A surface that mixes nonpolar patches with arginines poses a double problem. A binder must shield the nonpolar parts from water without burying charges that have no partner. The helical site considered here, on an ImmA/IrrE family metallo-endopeptidase from the Terrabacteria group, is such a surface.

The target sequence is: MEVTRVLGMLERIASGLGVRIIEAPPPEGKGCYSHQSGLIVLAPWLSHREKVGTLGHELGHAIAGDEAVDDPRFTARQERAADQFAARLLINRREVEIAERAYGPNWPKIAHELGVTEHLLGVWMEMHASRN

The starting design, a 68-residue minibinder, is: MSKKAEKLIEELFEKFPGKSEAELLFRIAKYLFELIKAADSEESWERIDEANEALDALQDRIEERAEQ

Folding the sequences together gives this model.
């Protein structure tokens, strides 16, 4: 997988949406999206692969127009939708099949080979389980 | 690239002739987001795959133009 190509695509999607991206310490975690400011913040210490996954997730929030709410169940739905978007955008079924043939059910190694976190690969697998 | 993904790109260019390539990428990405949110059948997963292919193909075209 070409991380630079994927980052370029994600940055263009943000530009097309009118959302700015900056690298700065977020309030918590790896990044955040501010609907009020039209802004995605990415932690400057992220590896390129972590940046891809984090930006994909924050773009999910930006596309949805998510705003902070004081309701844990609504917040959880926003996070799940952002994760599902990032997983489906960034993980290719053919590449998963090739990696699984090469490494067997070694999901940590498969996630590493695909350039994504195990969490995101887990999200992807849950989504595709419903297709079978 | 599937013929359906190619057709999606062509329809976007026809529907939005004055829009930037970045805005077209966003529109495909938004379409993808809505498909994922509504997914409930084999047909909806096929449409998601086609939208991903269209997104990749449009990005490739943009990168090729930027190299010139």
């Amino acid at each position: 997988m070409e991380v630079t190509r994927v980052l370029g695509m994600l940055e263009r999607i943000a530009s097309g949406l009118g959302v700015r991206i900056i690298e700065a310490p977020p309030p918590e975690g790896k990044g955040c999206y501010s609907h009020q400011s039209g802004l995605i913040v990415l932690a400057p210490w992220l590896s390129h692969r972590e940046k891809v996954g984090t930006l994909g997730h924050e773009l999910g929030h930006a596309i949805a127009g998510d705003e902070a709410v004081d309701d844990p169940r609504f917040t959880a739905r926003q996070e799940r939708a952002a994760d599902q978007f990032a997983a489906r955008l960034l993980i290719n079924r053919r590449e998963v099949e090739i990696a699984e043939r090469a490494y067997g059910p070694n999901w940590p190694k498969i996630a590493h080979e695909l350039g994504v976190t195990e969490h995101l690969l887990g999200v992807w697998m849950e989504m595709h389980a419903s297709r079978n | 690239m599937s013929k359906k993904a190619e057709k999606l790109i062509e329809e976007l260019f026809e529907k939005f002739p004055g829009k930037s390539e970045a805005e077209l990428l966003f529109r495909i990405a938004k379409y993808l987001f809505e498909l994922i949110k509504a997914a409930d059948s084999e047909e909806s997963w096929e449409r998601i795959d086609e939208a991903n292919e269209a997104l990749d193909a449009l990005q490739d075209r943009i990168e090729e133009r930027a190299e010139q």

The binder has three helices, of which the second and third face the target. Each trial changes the running best, initially the starting design, and is compared with it. All structures and binding outcomes here are computed predictions, not measurements.

## Trial 1: L32V+F33W

In helix 2, binder L32 rests on target F85 and L89, while binder F33 sits among target G60, I63, A64, A81 and F85. The L32V+F33W variant is predicted to be a much weaker binder than the running best. No reliable binding arrangement emerges. Valine may be too short or tryptophan too bulky, but their effects cannot be separated.

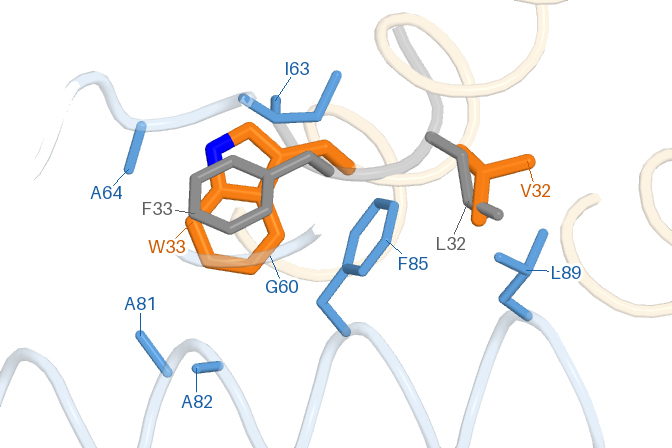
L32V+F33W near target I63, A64, F85 and L89, with old side chains gray, new ones orange and target residues blue. Only one of the repeated predictions is pictured each time, with dashes for its possible hydrogen bonds; the description keeps to bonds found in a majority of the models.

## Trial 2: K30R+F33V

Binder K30 lies against target I63, which also contacts binder F33. The K30R+F33V change seems to hurt predicted binding badly. The model cannot place this variant with confidence. Valine would probably leave much of the phenyl ring's space empty, though the arginine may share the blame.

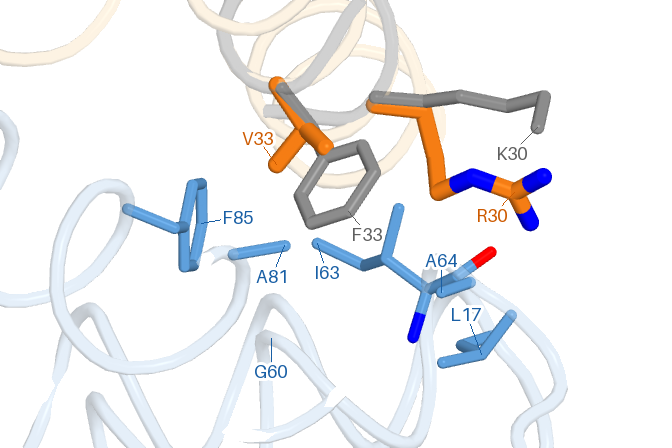
K30R+F33V laid onto the earlier pose, near target L17, I63, A64 and F85.

## Trial 3: A22K

Binder A22, in helix 2, only grazes target R12, S15 and G16. As far as predicted binding goes, A22K is strongly detrimental. The variant has no dependable pose. A long, positive side chain may be crowded against the target helix or repelled by R12.

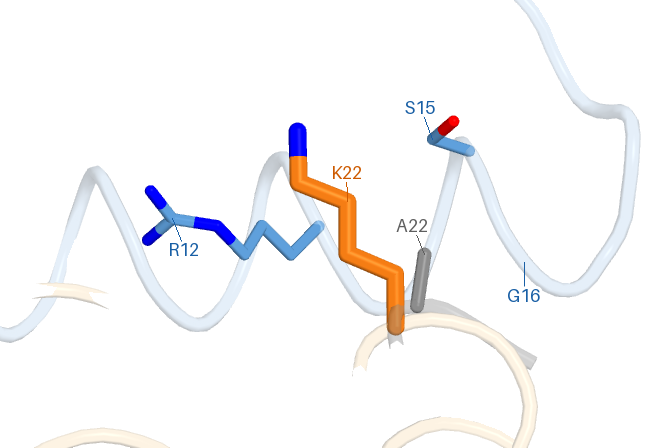
A22K laid onto the earlier pose, beside target R12, S15 and G16.

## Trial 4: L55Y

In helix 3, binder L55 nestles against target M9 and I13. The predicted affinity conferred by L55Y trails that of the running best by a wide margin. The binder's placement becomes uncertain. Tyrosine's rigid ring and polar hydroxyl plausibly fit this nonpolar patch less well than leucine does.

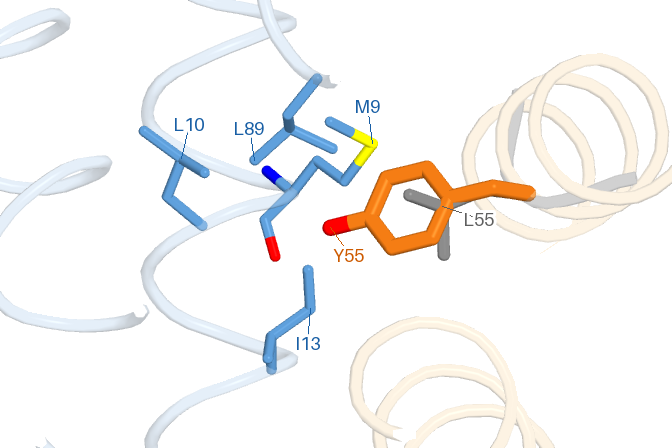
L55Y laid onto the earlier pose, near target M9, L10, I13 and L89.

## Trial 5: D40N

Binder D40 lies in the loop between helices 2 and 3 and makes no lasting contact with the target. The D40N variant is modelled as a far weaker binder than the running best. The asparagine also stays clear of the target, so contacts do not explain the drop.

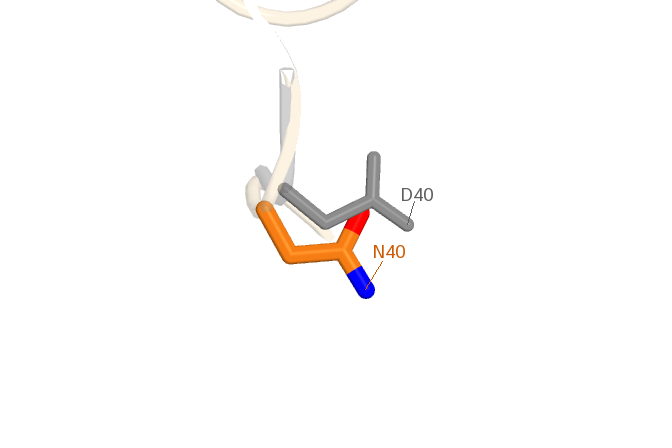
D40N, with no target residue close enough to be drawn.

## Trial 6: W45Y

Binder W45, early in helix 3, leans on target M127 and R131. The W45Y change seems to hurt greatly in the prediction. Tyrosine keeps no consistent contact with the target. Tryptophan's broader ring system may be needed to span the methionine and the arginine.

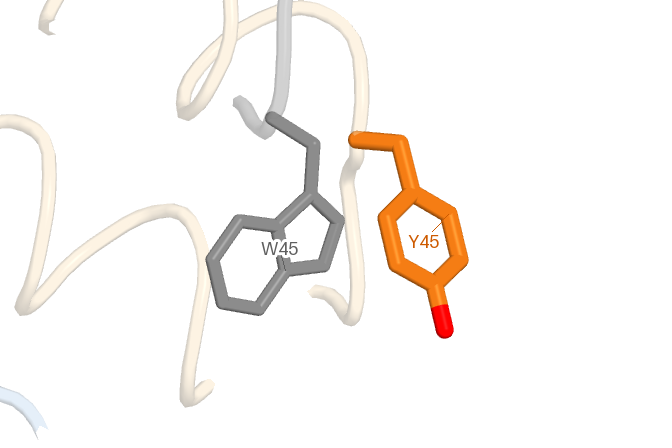
W45Y with the old binder laid onto the new pose, and no target residue near enough to be drawn.

## Trial 7: K30F

This substitution replaces binder K30, the lysine lying against target I63. For predicted binding, K30F is highly detrimental. No convincing complex forms in the model. Although isoleucine is a nonpolar partner, this position may suit lysine's slender, flexible chain better than a bulkier end group.

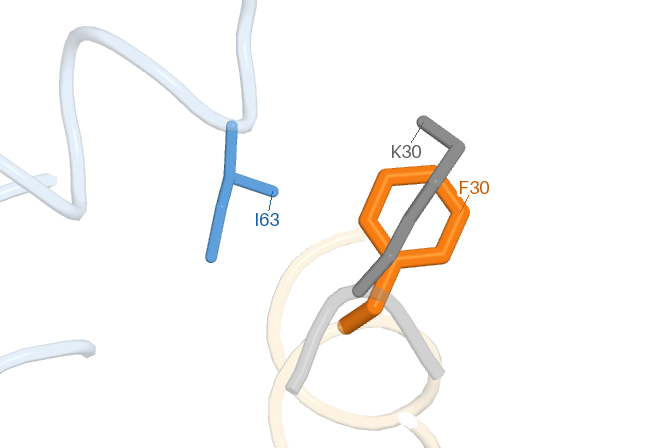
K30F beside target I63.

## Trial 8: I48V

Binder I48, in helix 3, presses against target R88. The computed affinity conferred by I48V exceeds that of the running best, and the substitution is carried forward. Valine still contacts R88, while binder D49 loses its salt bridge to target R93. The smaller side chain may let the helix settle more comfortably, but the contacts show no clear cause.

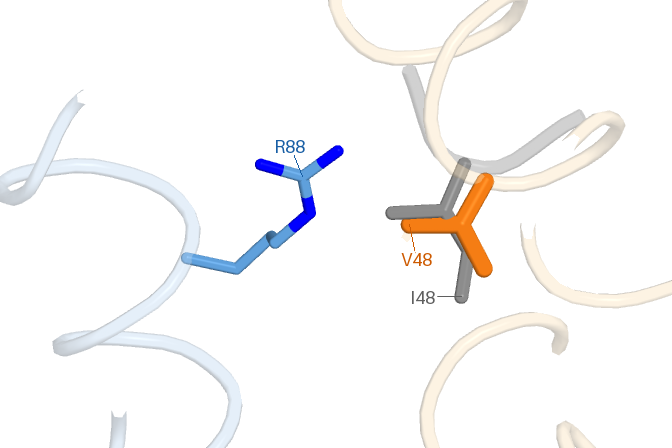
I48V beside target R88.

## Trial 9: E23K+E63Y

In the running best, binder E23 brushes target G16, and binder E63, late in helix 3, brushes target R5 and R12. The E23K+E63Y variant is expected to bind much more weakly than the running best. Its pose is unresolved. Removing two negative charges and adding a positive one probably suits this arginine-rich surface poorly, though neither substitution is tested alone.

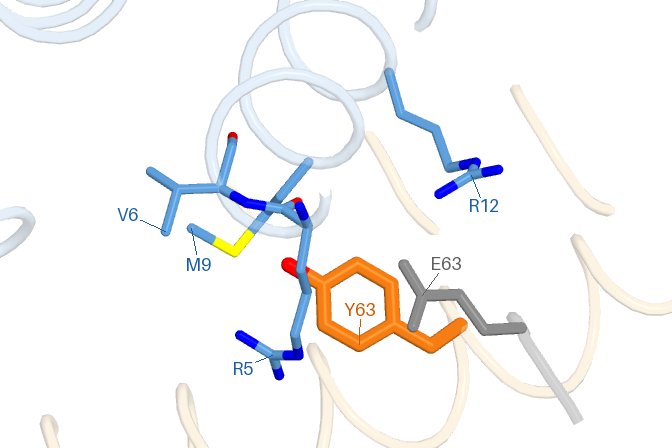
E63Y laid onto the earlier pose, near target R5, V6, M9 and R12.

## Trial 10: W45I

Binder W45 bridges target M127 and R131. The W45I change seems to hurt modelled binding severely. Isoleucine reaches R131 but not M127, and farther along the helix binder L55 loses target M9. Together with W45Y, this suggests that the position needs tryptophan's size and shape, beyond being aromatic or nonpolar.

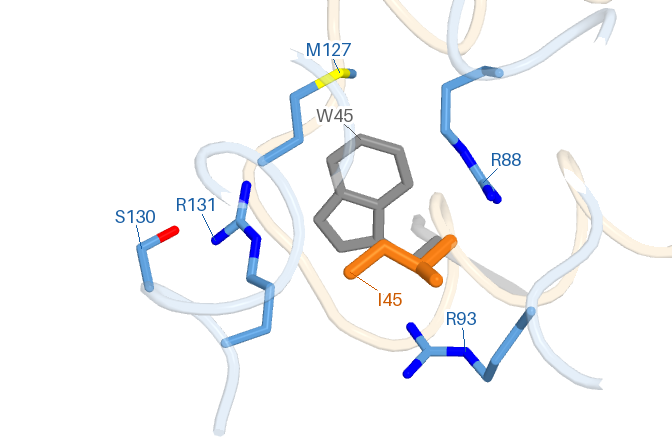
W45I near target R88, M127 and R131.

## Trial 11: F33K

Binder F33 occupies the patch formed by target G60, I63, A64, A81 and F85. In terms of predicted binding, F33K is very detrimental. The model finds no trustworthy pose. Lysine would put a charge among nonpolar residues, and this single substitution supports the inference that the phenyl ring is an anchor.

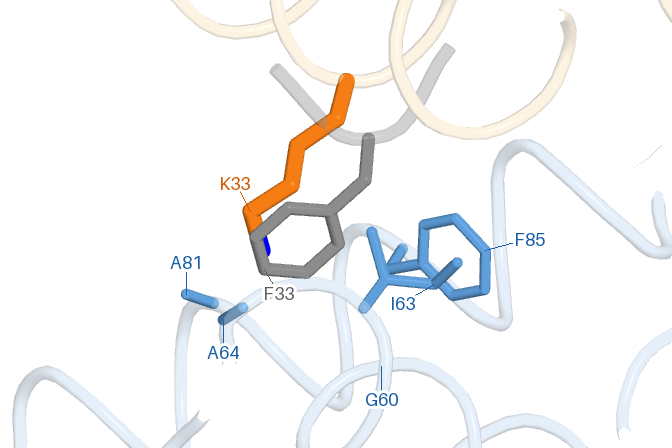
F33K among target G60, I63, A64, A81 and F85.

## Trial 12: N52R

Binder N52, midway along helix 3, makes only slight contact with target R88 and L89 in the running best. The predicted affinity with N52R exceeds that of the running best, so it joins I48V. The arginine packs against both residues and hydrogen-bonds to the L89 backbone. Its reach and hydrogen bonding apparently outweigh the cost of approaching the like charge of R88.

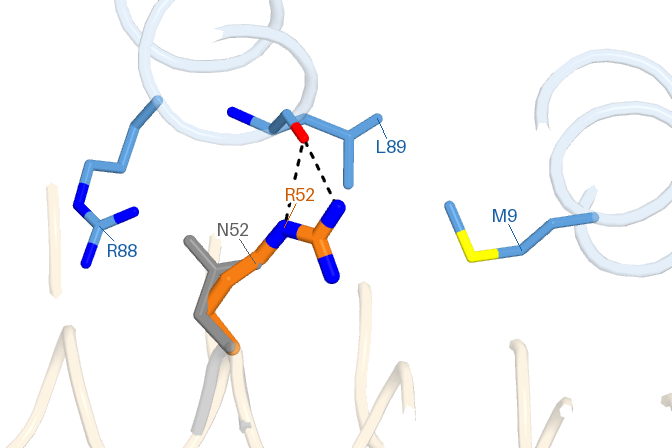
N52R near target M9, R88 and L89.

## Trial 13: V48E+R52F

Binder V48 contacts target R88, and binder R52 contacts R88 and L89, hydrogen-bonding to the latter's backbone. The V48E+R52F variant is predicted to be a far weaker binder than the running best.

Many new contacts nevertheless appear. The glutamate forms a salt bridge with target R88 and a hydrogen bond to H128, while the phenylalanine touches target R88, L89, I91 and N92. However, the backbone hydrogen bond goes, binder L32 loses target F85, binder W45 trades target M127 for H128, and binder D49 trades target R131 for R93. The pair seems to shift the interface, so attractive local contacts may come at the expense of the wider fit.

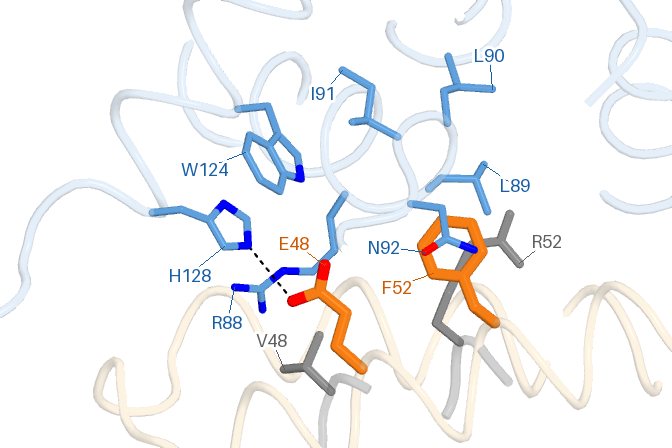
V48E+R52F near target R88, L89, I91, N92 and H128.

## Trial 14: F13Y+Q59N

Binder F13, in helix 1, has no persistent target contact. Binder Q59, in helix 3, touches target M9 and hydrogen-bonds to R12. The F13Y+Q59N change seems to help predicted binding, and both substitutions are kept. The tyrosine stays off the target, the asparagine preserves both interactions, and binder E63 gains a salt bridge to target R12. The shorter amide may make room for that pairing, but neither substitution can be credited individually.

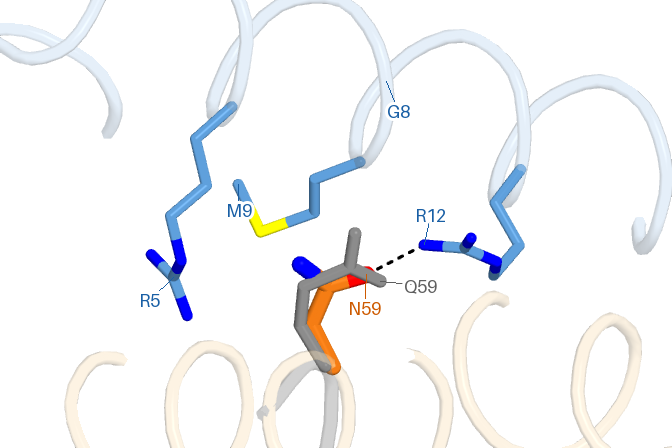
Q59N near target R5, G8, M9 and R12.

## Trial 15: I36T

Binder I36, late in helix 2, fits against target Q84, F85 and R88. As far as computed binding goes, I36T is sharply detrimental. Threonine retains only Q84. Binder L25, L32 and F33 also lose target I13, F85 and A81, respectively, although binder W45 and D49 pick up target H128 and R93. The smaller, more polar side chain probably loosens packing along helix 2.

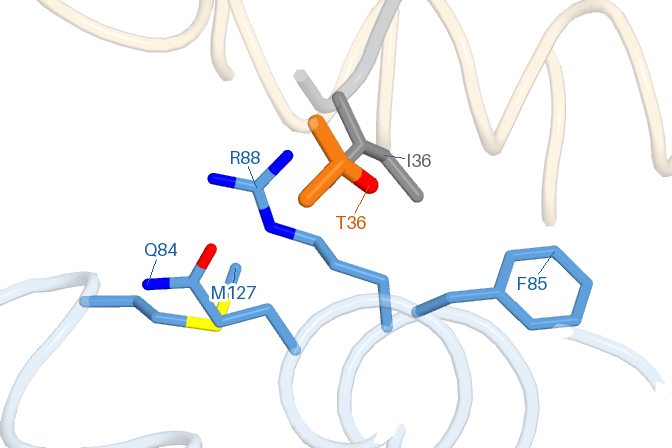
I36T near target Q84, F85, R88 and M127.

## Trial 16: A22S+F26Y

Binder A22 skims target R12, S15 and G16, and binder F26, a turn away, lies over target G16 and L17. The predicted affinity conferred by A22S+F26Y roughly equals that of the running best, which stays in place. Both new residues keep the old contacts, and binder E63 now also packs against target R12. The added hydroxyls appear to be tolerated without offering an advantage.

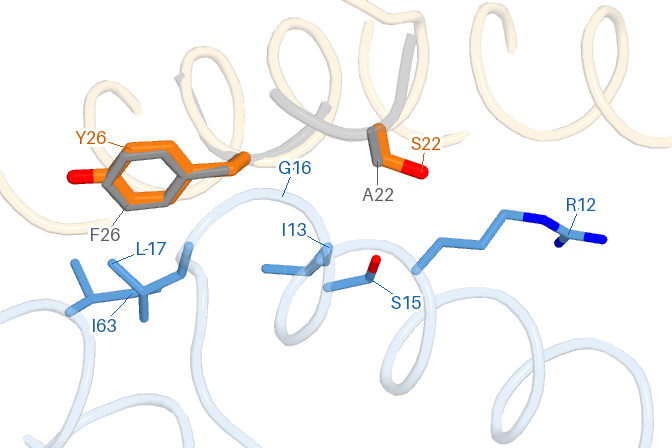
A22S+F26Y laid against target R12, S15, G16 and L17.

## Trial 17: A22S

Here only binder A22, at the fringe of target R12, S15 and G16, changes. The A22S variant is essentially no different from the running best in predicted binding and is not kept. Serine makes the same glancing contacts. Set beside A22K, this suggests that the position accepts a small polar group more readily than a long, charged one.

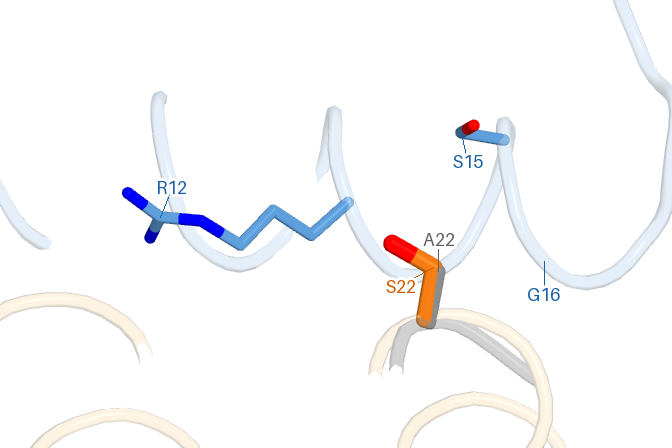
A22S beside target R12, S15 and G16.

## Trial 18: D40N

The loop substitution at binder D40, still away from the target, is now made in the current running best. The D40N change seems to do almost nothing to predicted binding and is left out. The asparagine again makes no stable contact. Its large penalty in trial 5 may therefore reflect the earlier sequence, or variability in the prediction, rather than a general need for aspartate.

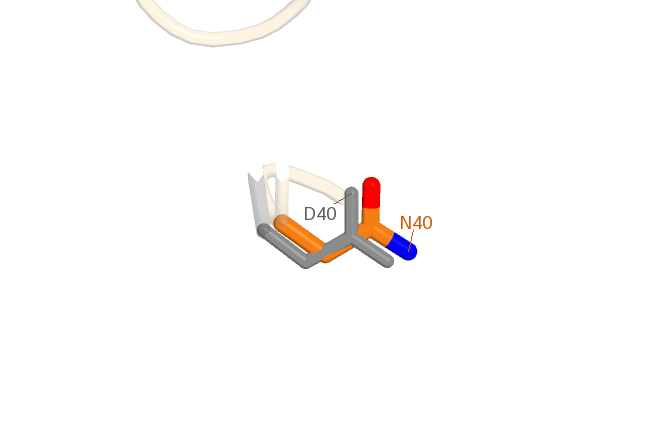
D40N, too far from the target for any of its residues to be drawn.

## What the predictions favor

The overall best design comes from trial 14 and carries F13Y+I48V+N52R+Q59N. It has a confidently modelled interface and is predicted to bind far better than the starting design.

Its sequence is: MSKKAEKLIEELYEKFPGKSEAELLFRIAKYLFELIKAADSEESWERVDEAREALDALNDRIEERAEQ

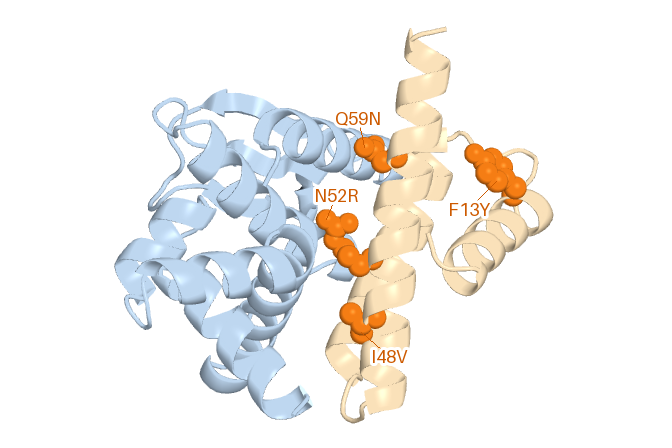
The final complex, with the target pale blue, the binder pale orange and side chains that differ from the start as orange spheres.

The predictions favor a well-fitted nonpolar core. Binder F33 sits among target G60, I63, A64, A81 and F85, supported by binder L32 and I36 on F85. Binder L55 covers target M9 and I13, and binder W45 spans target M127 and R131. Phenylalanine, and apparently tyrosine, serves at binder position 26, over target G16 and L17.

Beside target R88, the favored binder residues are a compact valine at 48 and an arginine at 52 that reaches the L89 backbone. Binder N59, adopted together with Y13, hydrogen-bonds to target R12. Acidic residues meet the target's arginines: binder E42 pairs with R131, D49 with R88 and R131, D60 with R5, and E63 with R5 and R12.

Among binder substitutions, the predictions disfavor a charge at 33, a smaller polar residue at 36, smaller replacements for W45, and aromatic rings at 30 or 55. Position 22 is best kept small. Extra contacts or salt bridges offer no assurance of better predicted binding when the nonpolar core loses its fit.